# Fitting a minibinder to 6-carboxy-5,6,7,8-tetrahydropterin synthase

The starting design is a 63-residue minibinder that lays its second helix across strands and loops of its target, 6-carboxy-5,6,7,8-tetrahydropterin synthase from Alphaproteobacteria. All structures and binding effects here are computed, not measured.

Target sequence: MKKIISKNFYFEAAHKLESSVNEKNNNVHGHSYFVEIAILDLNSNIEKTGYILDFNLFNLEIKNIKNCLDHSYLNDITGLENPTLENIGVYIYKKLKERKLNVCRIVVKRKSCGESFYLEI

Starting design: SESPEARRARREMREALKKLPKDASPEEVVGVKFEALLKLHKANKEELAPIFSELVAEWERSR

The two are predicted to dock like this:
């Protein structure tokens, strides 16, 4: 039985993709992004402490990621020079992995476009 | 109520729009506004955040 907790948040950002094939992609675009982060219970932490990860600590990690991404031009962020939906999702995963969070899923969406990226471990 | 930085950003956006053809697409209009905003944005993120959000909403409506 897998046991998972999750949180979601929104951020807004601008980007420009390096495509000369589609003129619409040559302009700076702005999007609202939806993000879900899921944490897996390893080593039966629920039985030991009653929770997988303290939601207050979870909130702090989310705040750090949001402060990096929100209201930013993504192309200027080291590691997001090509800010595709996929690369944004992988970037968030790597940041959380560096923080030693047991991430099992990242979802990133541009809901206005009906576009989604899923990363599952 | 708007900061001097926000008023400057709006002026720059208006000036950049004057250079666009009358039949420019909504995506081109928003793109030109974003480029003008981004020139000022890195030093003024908090002051310019409301305008940033306006442009995000405008782009999402223009699709």
């Amino acid at each position: 039985m897998k046991k998972i907790i999750s949180k979601n948040f929104y951020f807004e950002a601008a980007h420009k993709l390096e495509s000369s094939v589609n003129e619409k992609n040559n302009n700076v675009h702005g999007h609202s992004y939806f993000v879900e982060i899921a944490i897996l219970d390893l080593n039966s932490n629920i039985e030991k402490t009653g929770y997988i990860l303290d939601f207050n600590l979870f909130n702090l990690e989310i705040k750090n990621i949001k402060n990096c991404l929100d209201h930013s031009y993504l192309n200027d962020i080291t590691g997001l020079e090509n800010p595709t939906l996929e690369n944004i999702g992988v970037y968030i995963y790597k940041k959380l992995k560096e923080r030693k969070l047991n991430v099992c899923r990242i979802v990133v969406k541009r809901k206005s476009c009906g576009e989604s990226f899923y990363l599952e471990i | 109520s708007e900061s001097p930085e926000a008023r400057r950003a709006r002026r720059e956006m208006r000036e950049a729009l004057k250079k666009l053809p009358k039949d420019a697409s909504p995506e081109e209009v928003v793109g030109v506004k974003f480029e003008a905003l981004l020139k000022l944005h890195k030093a003024n993120k908090e002051e310019l955040a409301p305008i940033f959000s306006e442009l995000v909403a405008e782009w999402e409506r223009s699709r």

Binder residues F34, F52, V56 and W59 cover a patch around the target's E12 to A14 and V28 to S32, while binder L38 rests against target Y73. The binder's H41, S53, E60 and R63 add hydrogen bonds.

Every change is in the binder, on that helix except for position 63 in the terminal loop. Each mutant is compared with its parent, the best design so far.

## F52I + R63K

What happens when a ring becomes a branched chain and arginine becomes lysine?

Result: Computed binding goes down sharply. In the parent, F52 nestles among target E12, A13, A14, H71 and S72, and R63 hydrogen-bonds to the backbone of target S112. The mutant cannot be placed reliably, and either change could be responsible.

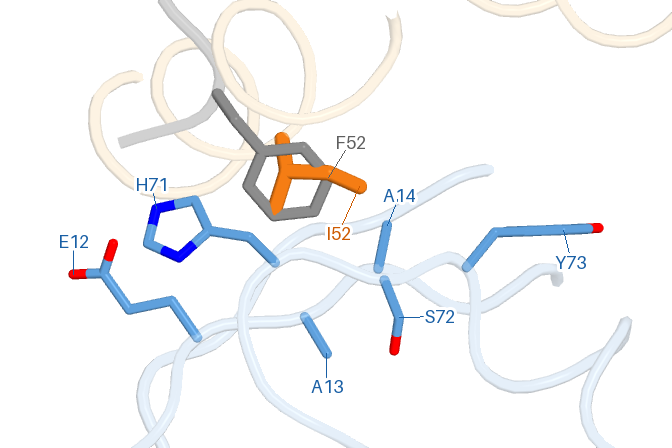
F52I near target E12, A14 and H71, with the old side chain gray, the new one orange and target residues blue. These views use one predicted model apiece and draw its polar contacts as dashes; the text counts only contacts that most of the models share.

## S53Q

Does the length of this polar side chain matter?

Result: Predicted affinity decreases. Serine hydrogen-bonds to target E12 and H71, whereas glutamine merely leans on H71. The longer chain probably overshoots those partners.

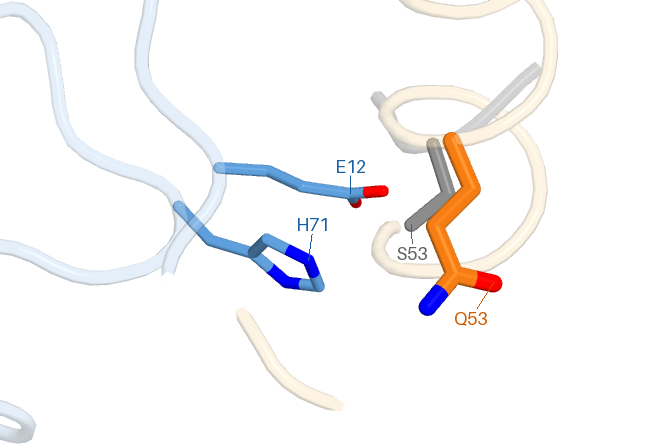
S53Q beside target E12 and H71.

## F34P + H41K

How do proline and lysine compare with aromatic rings?

Result: By the model, this mutant is far less likely to bind. The parent's F34 covers target A14 and V28 to G30, and its H41 hydrogen-bonds to the backbone of target H71. No dependable binding position emerges. Proline may distort the helix, though its effect is not isolated.

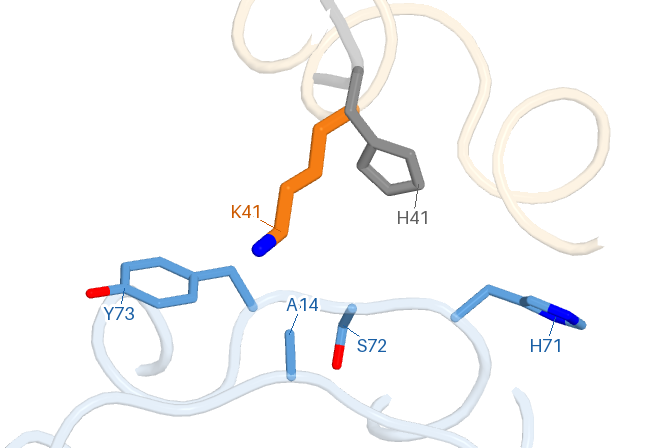
H41K, overlaid on the parent's pose, near target H71, S72 and Y73.

## V56R

What does a long, charged side chain do in place of valine?

Result: It is predicted to diminish binding greatly. Valine fits against target E12, G30, H31 and S32. With arginine the binder's placement becomes uncertain, suggesting that there is too little room here, despite the acidic residue nearby.

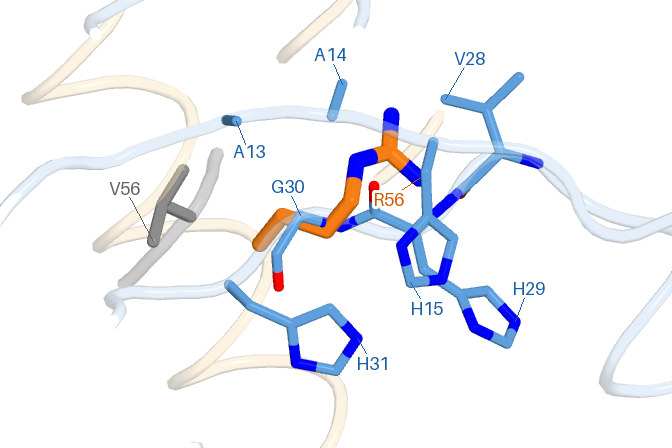
V56R, overlaid on the parent's pose, near target A14, G30 and H31.

## E28G + K45L

What follows from removing a negative and a positive charge?

Result: Predicted affinity decreases steeply. Binder E28 only grazes target N27, as binder K45 does target H71 and S72, so the contacts do not explain why the mutant finds no clear position. Glycine's tendency to loosen helices is one possibility.

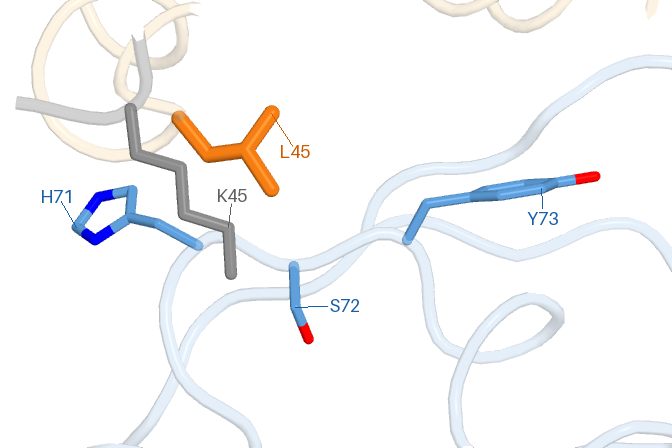
K45L, overlaid on the parent's pose, near target H71, S72 and Y73.

## E28R + L38A

How does a charge reversal fare alongside a shorter nonpolar side chain?

Result: Computed binding goes far down. Binder E28 is peripheral, but L38 lies against target Y73, which alanine may struggle to reach. The mutant's complex is too uncertain to confirm this, and the new charge may also matter.

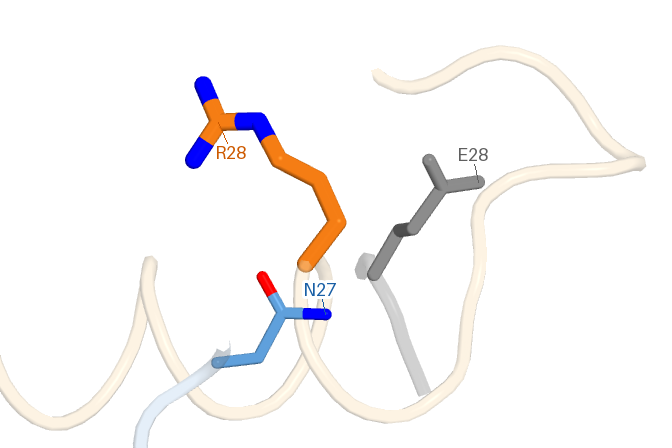
E28R, overlaid on the parent's pose, near target N27.

## H41Y

What if histidine becomes a larger aromatic residue?

Result: Predicted affinity is about the same, and the parent stays. Tyrosine keeps the hydrogen bond to the backbone of target H71 and also presses against that residue. Meanwhile binder A49 loses touch with target H71, and binder F52 with target E12, perhaps offsetting the gain.

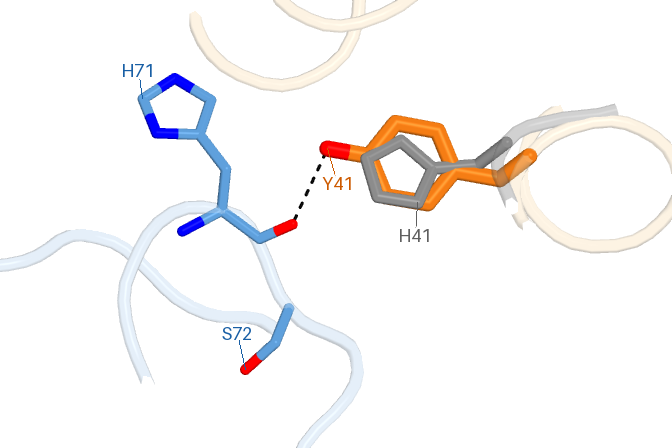
H41Y beside target H71 and S72.

## W59F + E60F

What comes of adjacent phenylalanines near the helix's end?

Result: The pair is predicted to diminish binding severely. The parent's W59 meets target H29, H31 and C113, and its E60 hydrogen-bonds to target S112 and the S32 backbone. Phenylalanine cannot make those bonds, a possible reason the mutant lacks a reliable fit.

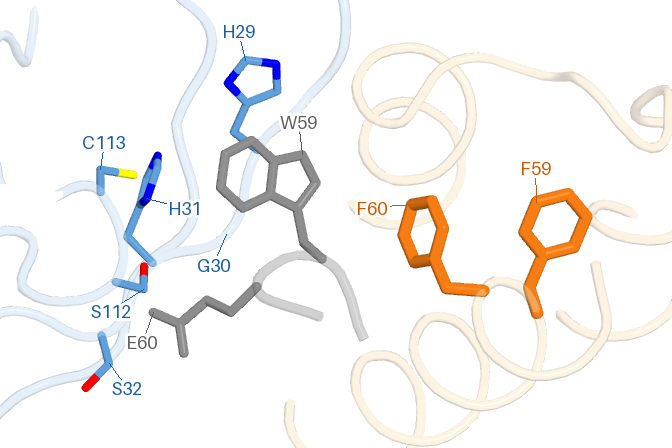
W59F + E60F, overlaid on the parent's pose, near target H29, H31, S32 and S112.

## A49Q + W59Y

How do glutamine and tyrosine serve in place of alanine and tryptophan?

Result: Computed binding goes up, and this mutant becomes the parent. Binder Q49 touches target H71, as alanine does. Binder Y59 gives up target C113 but stays against H29 and H31, adding a hydrogen bond to H29. Binder F52 loses contact with target E12. The smaller ring may suit the histidines, but neither change can be credited alone.

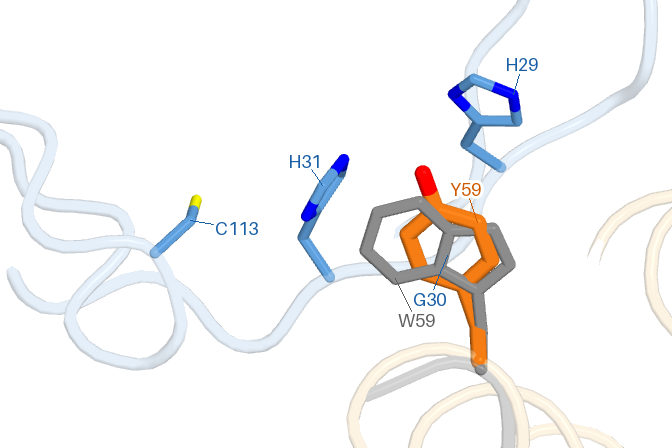
W59Y beside target H29, G30, H31 and C113.

## F52Y + E60L

What if one position gains a hydroxyl while another loses its carboxylate?

Result: The model makes binding much less likely. The parent's F52 sits against target A13, A14, H71 and S72, where a hydroxyl may not fit. Leucine also cannot reproduce binder E60's hydrogen bonds to target S32 and S112. With no trustworthy arrangement for the mutant, both explanations are tentative.

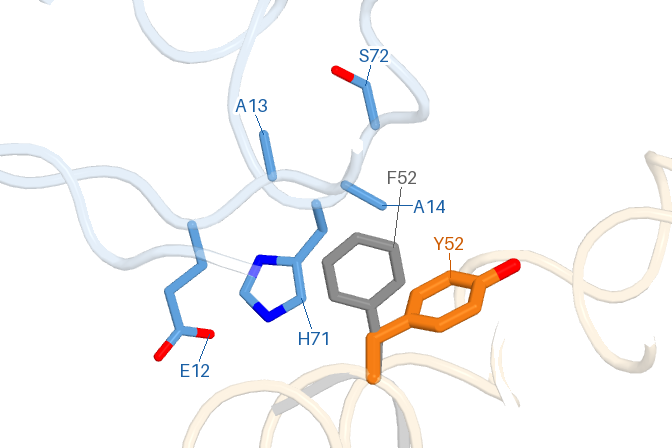
F52Y, overlaid on the parent's pose, near target A13, A14, H71 and S72.

## L38W

What happens when leucine gives way to bulky tryptophan?

Result: The change is predicted to boost binding and is carried forward. Leucine reaches target V28 and Y73. Tryptophan extends to K16, N75 and D76 as well, hydrogen-bonding to D76 and, through its own backbone, to Y73. Nearby contacts shift, with binder F34 trading target H29 for Y73. The broad indole and its NH donor seem to suit this partly polar surface.

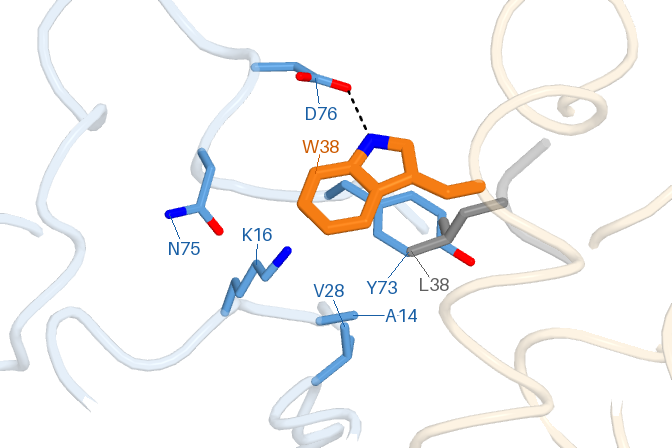
L38W among target K16, V28, Y73, N75 and D76.

## Y59F + R63L

How does a less polar C-terminal end perform?

Result: Predicted affinity increases, making this the new parent. Binder F59 stays against target H29, G30 and H31 without tyrosine's hydrogen bond. Binder L63 touches target S112 but loses arginine's hydrogen bond there and its contact with C113. These losses do not explain the gain; a lower cost of shedding water might.

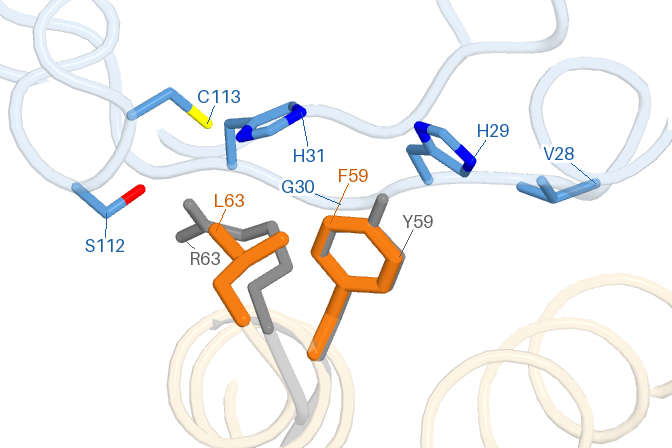
Y59F + R63L beside target H29, H31, S112 and C113.

## F52L

How does leucine compare with phenylalanine here?

Result: Computed binding goes down drastically. The parent's ring spans target E12 to A14 and H71 to Y73, while the mutant has no well-defined position. Hydrophobicity alone appears insufficient, and the ring's size and flatness probably matter.

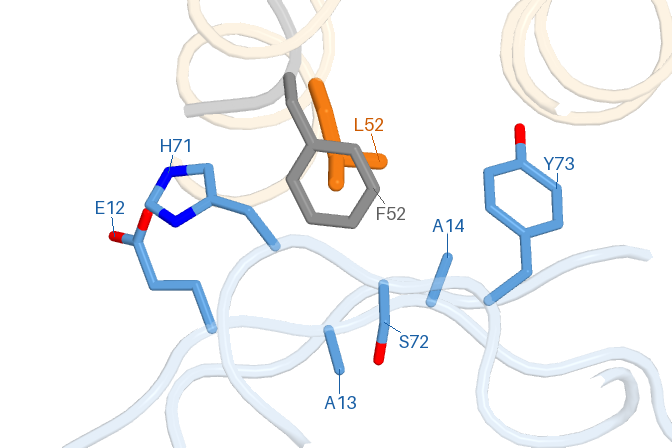
F52L near target E12, A14, H71 and Y73.

## E60M + L63I

What do methionine and isoleucine bring to the binder's end?

Result: A large decrease in predicted affinity follows. The parent's L63 touches target S112, and its E60 hydrogen-bonds to target S32 and S112. The mutant cannot be positioned with confidence. Losing the carboxylate is a plausible cause, although isoleucine may contribute.

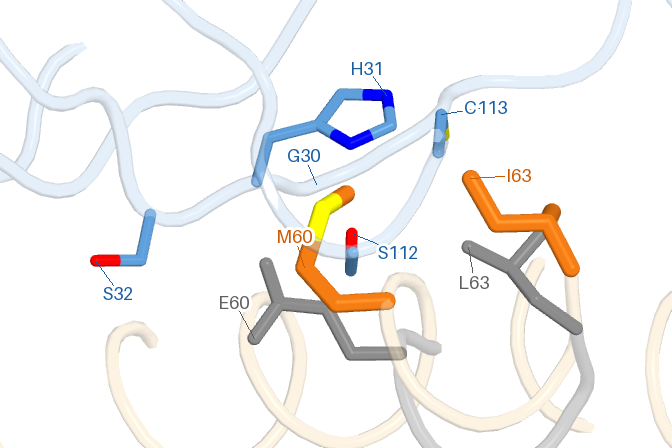
E60M + L63I, overlaid on the parent's pose, near target H31, S32 and S112.

## L37Y + S53N

What is the effect of enlarging both side chains?

Result: Binding is far less likely, by the model. Binder L37 only brushes target Y73, while binder S53 hydrogen-bonds to target E12 and H71. The mutant's placement is unresolved. Asparagine may be too large, as glutamine seems to be, but tyrosine could also interfere.

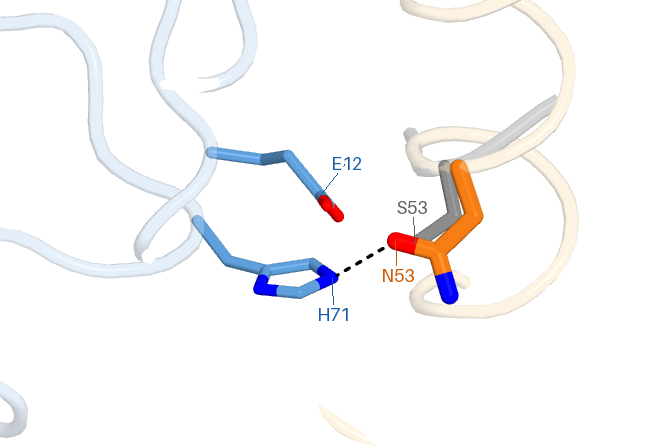
S53N near target E12 and H71.

## E27Y + F59Y

What do tyrosines do at opposite ends of the interface?

Result: Computed binding goes down. Binder E27 hydrogen-bonds to target H29, whereas Y27 makes no lasting contact. Binder Y59 regains its bond to target H29 but leaves G30, and the salt bridge from binder E35 to target K16 disappears. The losses apparently outweigh the restored bond.

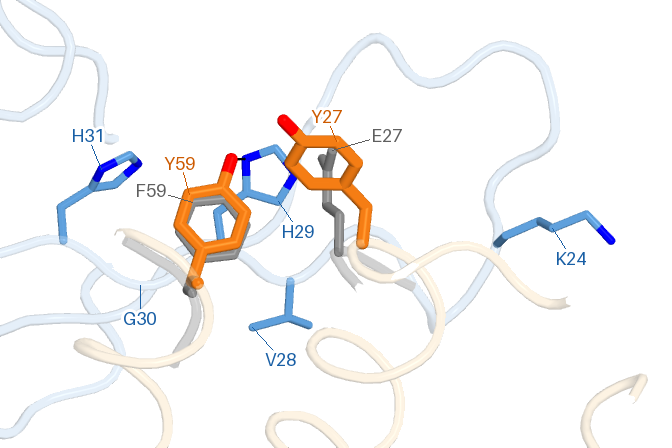
E27Y + F59Y near target K24, H29, G30 and H31.

## The final design

The best design comes from the Y59F + R63L mutant and differs from the start by L38W + A49Q + W59F + R63L. Its predicted affinity is far higher than the start's, and its interface is modelled with confidence.

Final sequence: SESPEARRARREMREALKKLPKDASPEEVVGVKFEALWKLHKANKEELQPIFSELVAEFERSL

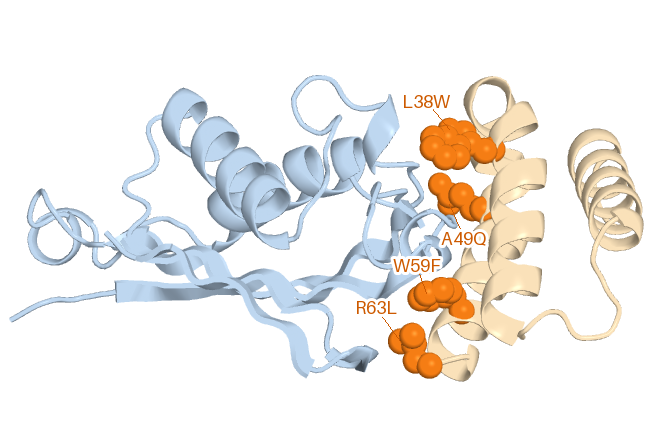
The final complex, with the target pale blue, the binder pale orange and side chains that differ from the start as orange spheres.

## What this target wants

The predictions favor a helix with phenylalanine at binder position 52, a small hydrogen-bonding serine at 53, a compact valine at 56, and tryptophan at 38 reaching toward target Y73 and D76. Single changes support each of these. Binder position 41 accepts histidine or tyrosine.

Less directly, paired changes favor phenylalanine at binder positions 34 and 59, glutamate at 60 for target S32 and S112, and glutamate at 27 for target H29. Binder Q49 and L63 accompany gains, but their own contributions are unknown.

The predictions argue against replacing the ring at binder position 52, lengthening 53 or putting a long, charged residue at 56. More tentatively, they discourage nonpolar residues at 60, a small side chain at 38, and proline or glycine substitutions in the binding helix.